# Shaping a minibinder against a lactococcin 972 family bacteriocin

A site made largely of β-strands poses a mixed chemical problem: backbone groups need hydrogen-bond partners, aromatic rings offer surfaces to cover, and charged side chains are costly to take out of water. The target here, a lactococcin 972 family bacteriocin from Lactobacillales, presented all three to a 69-residue minibinder.

Target sequence: MDDSGKVIGTTDPSLITDAPLESRGSVHIHRGHWTYGTHSWPVMPIGQKRAWSNFNHYDKFHYATAVVGGRRYTAYADRNMYAYATVVGDSKHTGLAYYGWW

Starting binder: MPQQPGRVILDAGRKDGSDDDEVRRVEREFLDAIRAGRPPPSFEPLSPEEQARNAAENAREQAEAEEDD

Folding the sequences together gives this model.
């Protein structure tokens, strides 16, 4: 029961805010399931951050995208299969996750 | 045409705002492709082995997120 779990797409850059310290989430949409998260860990000399995005649309071809800073990876999948995207980069950078379909 | 879905910011970066320009550039490129009806932006290719490892790890992360609810 997560009424706040909807992440509604928008093109307005002013809606980008600091991410919470919580590092993962799960969102059930009409005919789909999206999960996402980050992990960060210290290593020498530069800390690492992994961002991940998994999306399954039950009816359509779809994608999931993960971003850390300037690094970006998009995975695709047919209906009823999860697209699994992940990317690792410098922990100083912001992580992002997206999903979508055709 | 691709649908315009949601997004989420995961673990904000630098406090001084220097990371924000890089984030906006990456996001703008992604959104521009979606608006043009093109596939999501290019990405670095991964070997099949890397993709399989990432997928397995991601599936485990997803299962854990669901179990904690």
């Amino acid at each position: 029961m997560d009424d706040s779990g909807k992440v509604i797409g928008t093109t307005d850059p002013s809606l980008i805010t600091d991410a919470p310290l919580e590092s993962r989430g799960s969102v059930h949409i009409h005919r789909g399931h999206w999960t996402y998260g980050t992990h960060s860990w210290p290593v020498m000399p530069i800390g690492q951050k992994r961002a991940w995005s998994n999306f399954n649309h039950y009816d359509k071809f779809h994608y999931a995208t993960a971003v850390v800073g300037g690094r970006r990876y998009t995975a695709y999948a047919d209906r009823n299969m999860y697209a699994y995207a992940t990317v690792v980069g410098d922990s100083k950078h912001t992580g992002l996750a997206y999903y979508g379909w055709w | 045409m691709p649908q315009q879905p949601g997004r989420v910011i995961l673990d904000a970066g630098r406090k001084d705002g220097s990371d924000d320009d890089e984030v906006r550039r990456v996001e703008r490129e992604f959104l521009d492709a979606i608006r043009a009806g093109r596939p999501p932006p290019s990405f670095e290719p991964l070997s099949p082995e890397e993709q399989a490892r990432n997928a397995a790890e991601n599936a485990r992360e997803q299962a854990e997120a669901e179990e904690d609810d």

Every structure and binding outcome below was computed rather than measured. Each variant was made from the best design so far, called the parent, and its changes were kept only where stated. Residues belong to the binder unless marked as the target's.

## The strand and the loop between the helices

The first variant was R7->A + I9->R + F43->T. In the strand, R7 had rested on target Y98 and I9 on target I16 and L96, while loop residue F43 lay against target R72. The predicted verdict was stabilizing for binding, and all three changes were kept. R9 formed a salt bridge with target D18 and backbone hydrogen bonds with target T17 and A19. T43 hydrogen-bonded to the backbone of target R72, and A7 touched target I16 and Y98. The added polar bonds may have helped, but no change was tested alone.

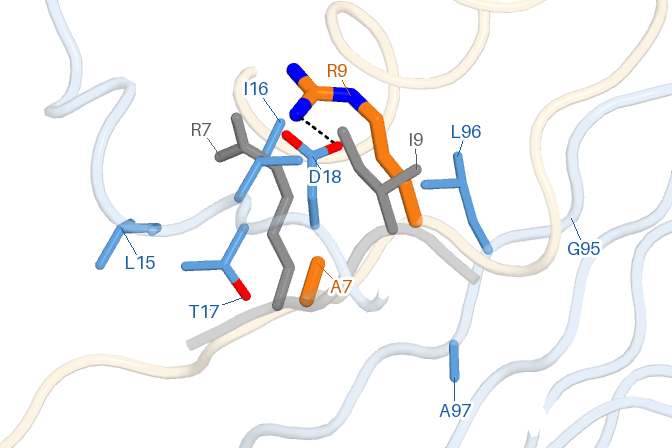
I9->R and R7->A near target I16, D18 and L96, with old side chains gray, new ones orange and target residues blue. Throughout, dashed lines are the polar contacts of just the one model drawn; the text goes by what most predictions agree on, which may be fewer bonds.

## Helix 2 near target Y84

N58->Q lengthened a residue that had hydrogen-bonded to target R50, N54 and the A85 backbone while touching target Y84. Binding was predicted to fall sharply. No reliable placement of the binder emerged, so new contacts could not be read; the network probably depended on asparagine's shorter reach.

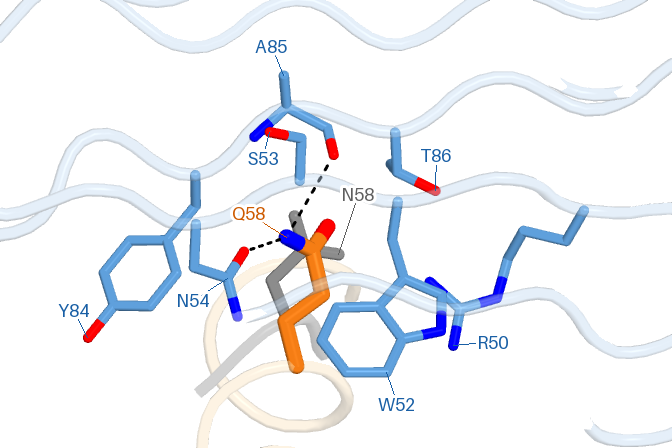
N58->Q among target R50, N54, Y84 and A85.

A59->R replaced a methyl group resting on target Y84. The binder bearing it was predicted to perform like the parent. Arginine met the same ring, and its extra length apparently added nothing.

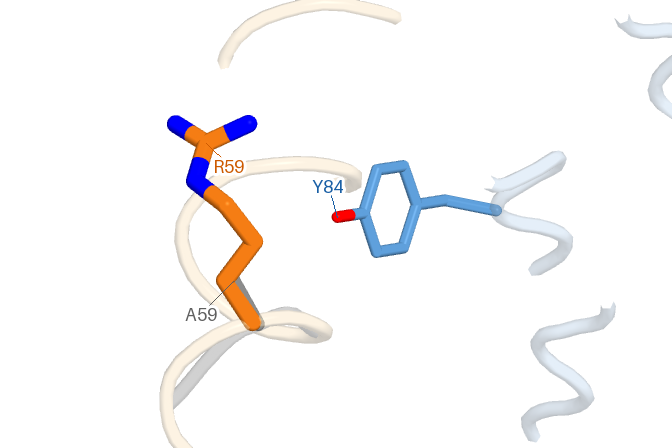
A59->R beside target Y84.

## The chain ends and other contact points

Q3->R altered an N-terminal loop residue lying against target W101. The computed consequence for complex formation was negligible. R3 kept that contact and added a backbone hydrogen bond to it, a gain perhaps offset by E66 losing its bond to target H33.

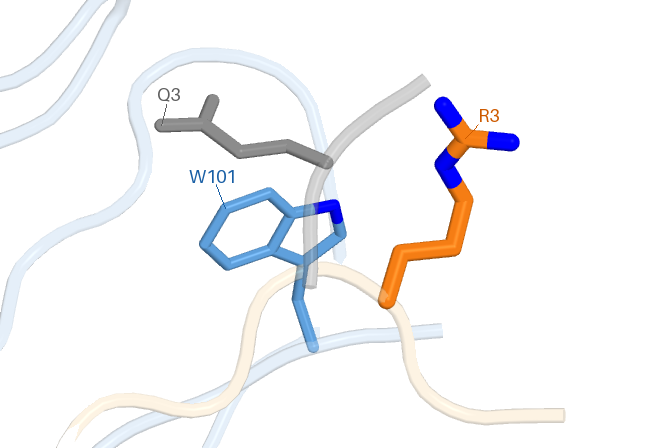
Q3->R beside target W101, with the old binder laid onto the new pose.

In G6->W + L31->S + S42->D, the strand glycine had only grazed the target around Y99, L31 in helix 1 had touched target T11, and loop residue S42 had met target Y73 and the T74 backbone. The predicted verdict was neutral. W6 gained packing and a backbone hydrogen bond with target Y99, while the other two kept their partners. The contacts did not explain why no benefit followed.

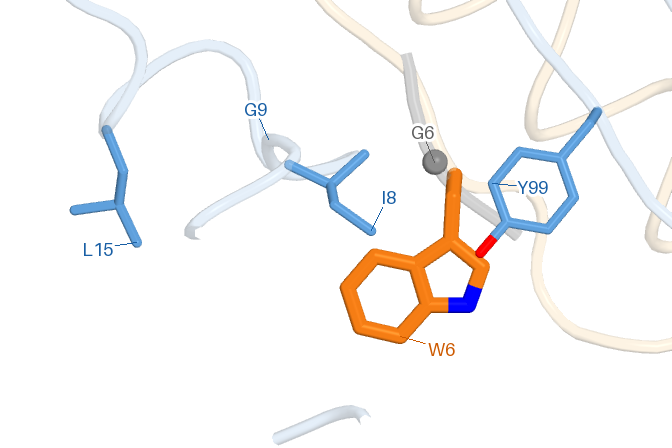
G6->W near target I8, G9, L15 and Y99.

D69->N neutralized the C-terminal side chain, which had only brushed target S26. Predicted binding stayed flat. Asparagine made equally little contact, suggesting that removing the charge was not enough.

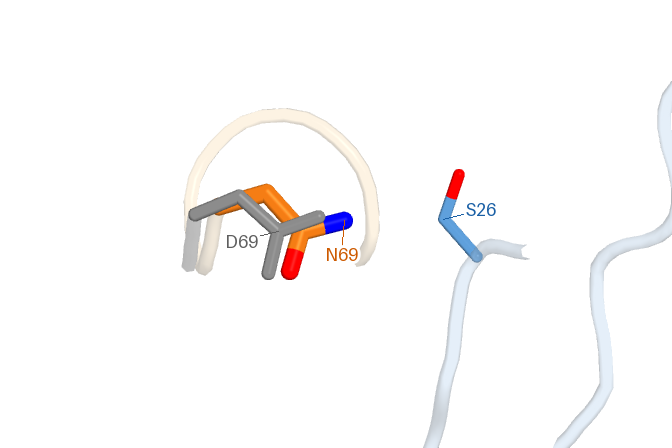
D69->N beside target S26.

D69->Q put a longer amide at the same loose contact with target S26. This binder outperformed the parent in the prediction and replaced it. Q69 settled against target S26, and the comparison with asparagine suggests that one extra methylene supplied the necessary reach.

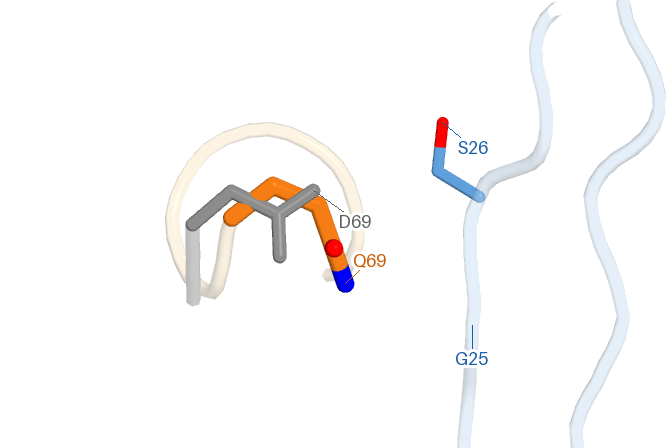
D69->Q beside target G25 and S26.

## Helix 1, its preceding loop and helix 2

A12->T + E27->Y + Q51->F spanned all three segments. E27 in helix 1 had leaned on target I16, whereas A12 had scarcely reached target K49 and T94, and Q51 target Y73. The predicted consequence was a large loss. Y27 spread over target P13, I16 and Y98, while T12 and F51 stayed peripheral. D11 and D19 each lost a hydrogen bond, and V26 left target L96. The added bulk may have unsettled these neighbours, though no single change could be blamed.

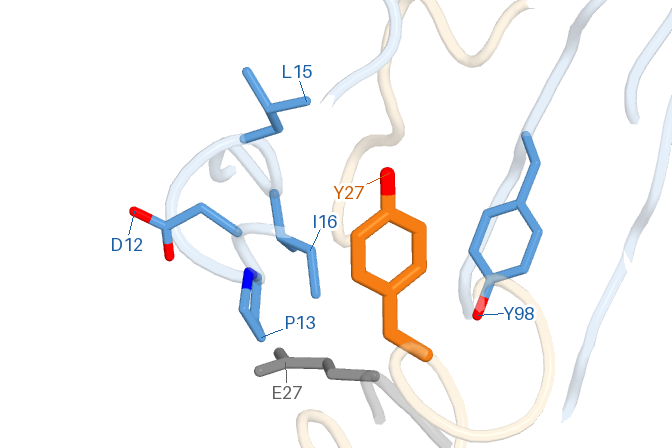
E27->Y near target P13, I16 and Y98.

G13->Y put a ring on a loop residue whose backbone had hydrogen-bonded to target T94. The computed verdict was destabilizing for binding. Y13 reached target L21 but gave up that bond, which may have required a backbone shape easier for glycine to adopt.

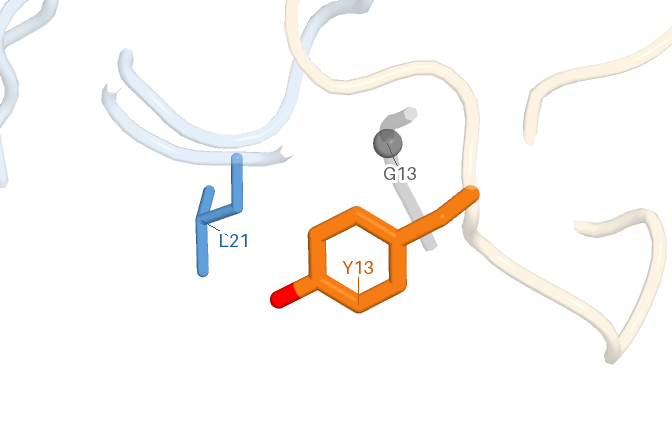
G13->Y near target L21, with the old binder laid onto the new pose.

E29->R + E66->R reversed one charge in each helix. E29 had formed a salt bridge with target R72, and E66 hydrogen bonds with target S26 and H33. With both changes applied, binding was predicted to go down. Neither arginine preserved those bonds. Either loss could have mattered, as could repulsion between R29 and target R72.

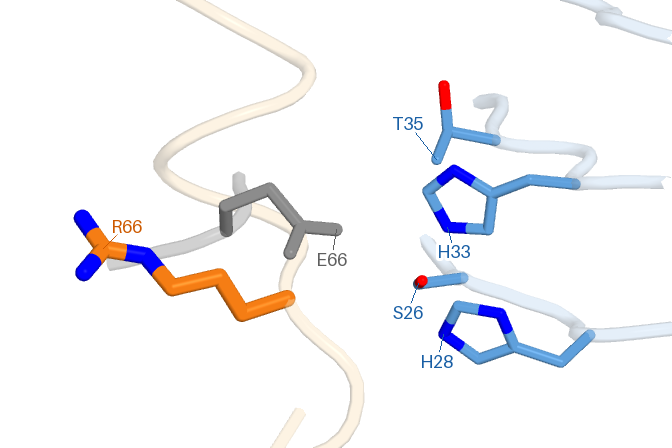
E66->R near target S26, H28 and H33.

E27->F placed a nonpolar ring where glutamate had touched target I16. The variant was predicted to underperform the parent. F27 instead met target T10, T11 and Y98. As in the tyrosine variant, V26 left target L96 and D11 lost its bond to target S40, suggesting that a large ring here disturbed contacts elsewhere.

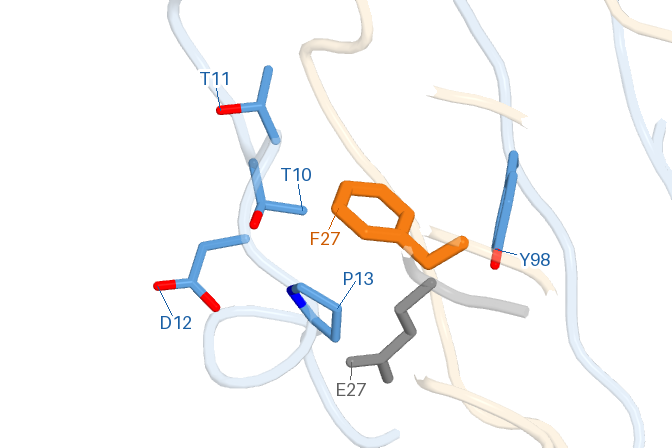
E27->F near target T10, T11 and Y98, with the old binder laid onto the new pose.

E27->H + E61->Q changed that same neighbour of target I16, along with a helix 2 glutamate that had bridged target R24 and R50 and covered target W52. The predicted consequence was a gain, and both changes were carried forward. H27 retained its packing and added contact with target Y98, including a hydrogen bond. Q61 stayed on target W52 without the salt bridges. The new bond plausibly helped, but the two contributions were not separated.

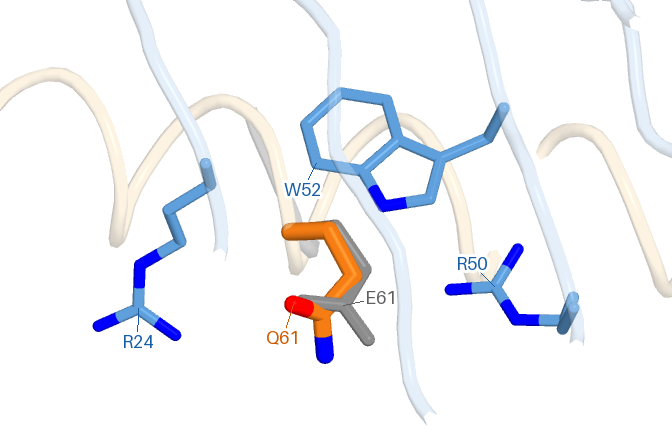
E61->Q among target R24, R50 and W52.

H27->N then shrank the histidine lying against target I16 and Y98. The predicted verdict was stabilizing, and N27 entered the parent. It shed the packing but kept the hydrogen bond to target Y98, while G13 regained a backbone bond to target T94 that the parent had lacked. A compact polar group may have let the nearby loop sit more comfortably.

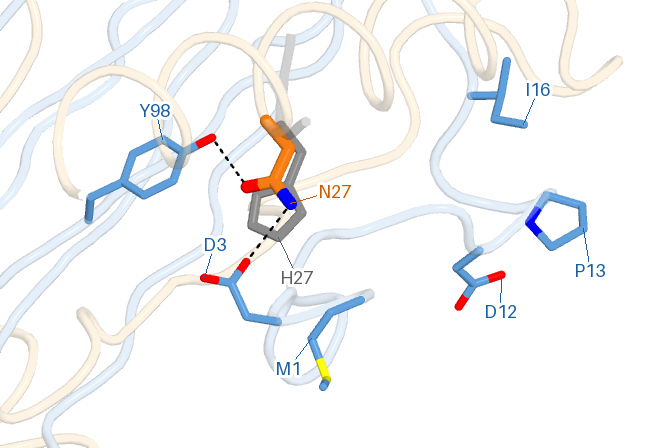
H27->N near target I16 and Y98.

## The acidic end of helix 2, the strand and the loops

E64->R + D68->Q replaced two helix 2 carboxylates, both paired with target R24. Predicted binding dropped steeply. Neither new residue held a lasting contact, and the binder shifted, losing distant hydrogen bonds to target Y73 and W102. The acidic pair probably anchored this end of the helix, and R64 may also have repelled target R24.

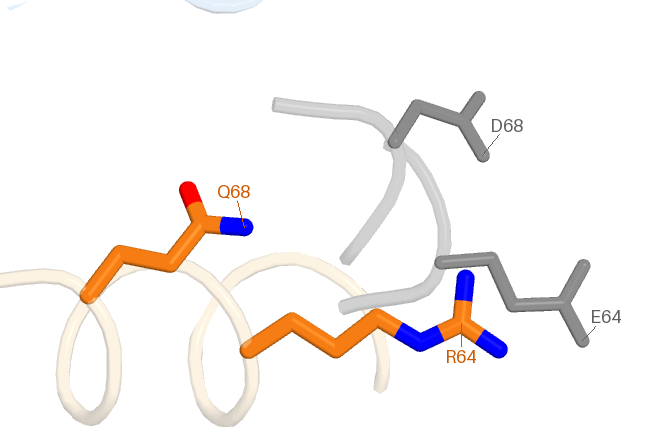
E64->R and D68->Q, with the old binder laid onto the new pose and no target residue near enough to draw.

In V8->N + E66->L, the strand valine had nestled against target W34, Y36 and A97, and E66 had bonded to target S26 and H33. This binder underperformed the parent in the prediction. N8 added a hydrogen bond to target Y36 but stopped packing against target A97, and L66 lost both of glutamate's bonds. Placing an amide in a hydrophobic spot, removing those bonds, or both could have been responsible.

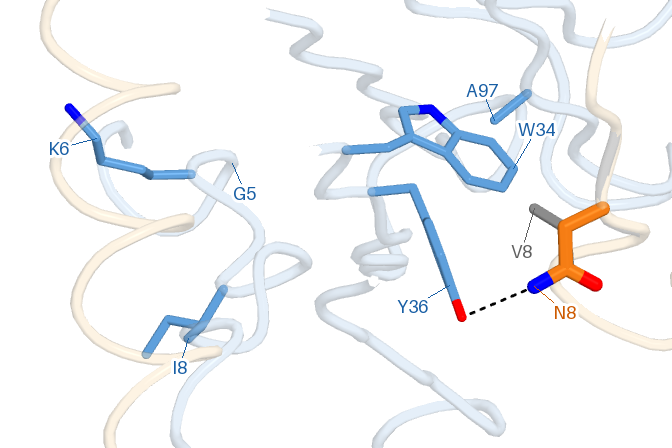
V8->N among target W34, Y36 and A97.

T43->D charged a loop residue that had touched target R71 and R72 and bonded twice to the latter's backbone. The computed consequence for complex formation was a loss. D43 gained a salt bridge with target R72 but gave up the side-chain bond to its backbone and the contact with target R71. The ion pair apparently did not make up for threonine's fit.

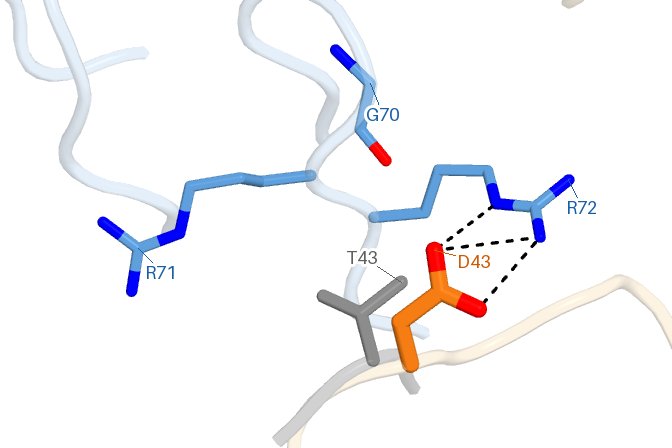
T43->D beside target G70, R71 and R72.

D11->Y replaced a loop residue that had touched target T38, paired with target K49 and hydrogen-bonded to the backbone of target G95. The predicted verdict was destabilizing. Y11 met target A19 instead, the binder shifted, and V8 and L10 each lost some packing. Aspartate had probably helped hold the adjoining strand in place.

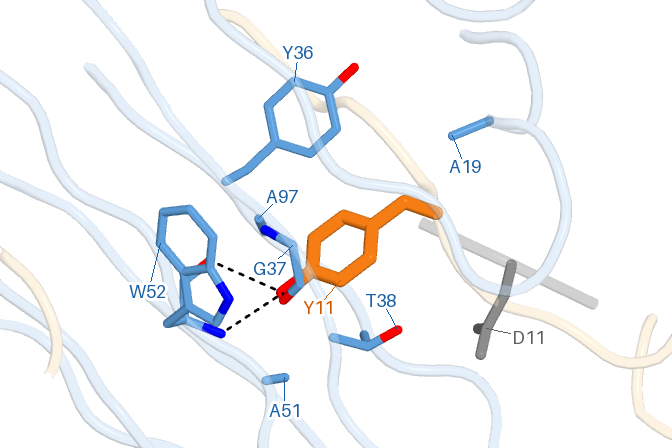
D11->Y near target A19, Y36 and T38.

G6->Y + A65->Y enlarged two small residues: G6 had paired its backbone with target Y99, and A65 in helix 2 had rested on target R24. Binding was predicted to go far down. Y6 reached target I8, G9, W34 and Y99 but lost the backbone bond, while Y65 covered target R24 through S26. V8, G13 and Q62 also lost contacts. Crowding was a possible cause, although tryptophan's earlier tolerance at position 6 argued against blaming size there alone.

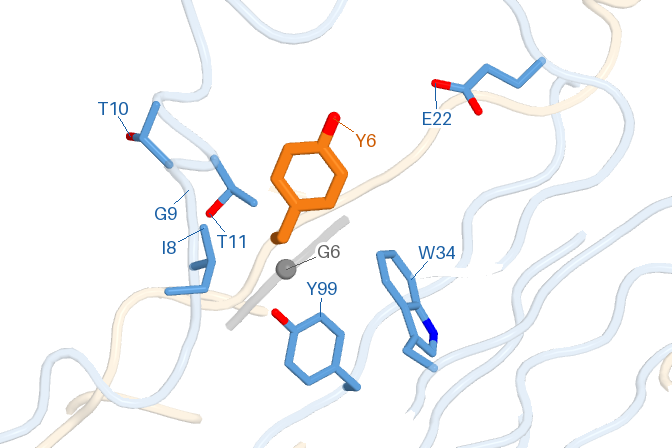
G6->Y near target I8, G9, W34 and Y99, with the old binder laid onto the new pose.

## The whole interface

The best design carried R7->A + I9->R + E27->N + F43->T + E61->Q + D69->Q. It was predicted to bind far better than the start, with a confidently modelled interface. Some contacts had moved along the way: R9 now lay against target T94 and L96 without its salt bridge, and Q69 also hydrogen-bonded to the backbone of target S26.

Final binder: MPQQPGAVRLDAGRKDGSDDDEVRRVNREFLDAIRAGRPPPSTEPLSPEEQARNAAENARQQAEAEEDQ

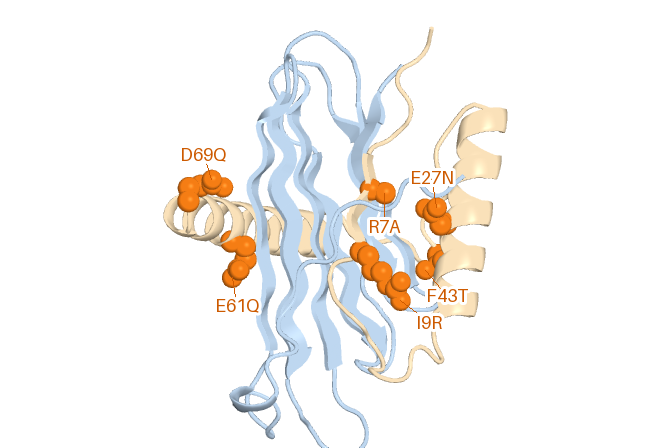
The final complex, with the target pale blue, the binder pale orange and side chains that differ from the start as orange spheres.

Along the strand and its following loop, the predictions favored backbone pairing with target G95, A97 and Y99, hydrophobic side chains at 8 and 10, aspartate at 11 facing target K49, and glycine at 13. In helix 1 they favored a small, neutral hydrogen-bonding residue at 27 for target Y98. F30 and I34 covered target Y63, though, like L10, they were never varied. Target R72 was met by glutamate at 29 and, along its backbone, threonine at 43.

In helix 2 and the tail, the favored pattern was asparagine at 58, an acidic pair at 64 and 68 for target R24, probably a hydrogen-bond acceptor at 66, and glutamine at 69. Positions 3 and 59 tolerated arginine, and 61 did not need a charge. The predictions disfavored large aromatic rings at 11, 13 and 27, a longer amide at 58, aspartate at 43, and variants that turned positive charges toward the target's arginines.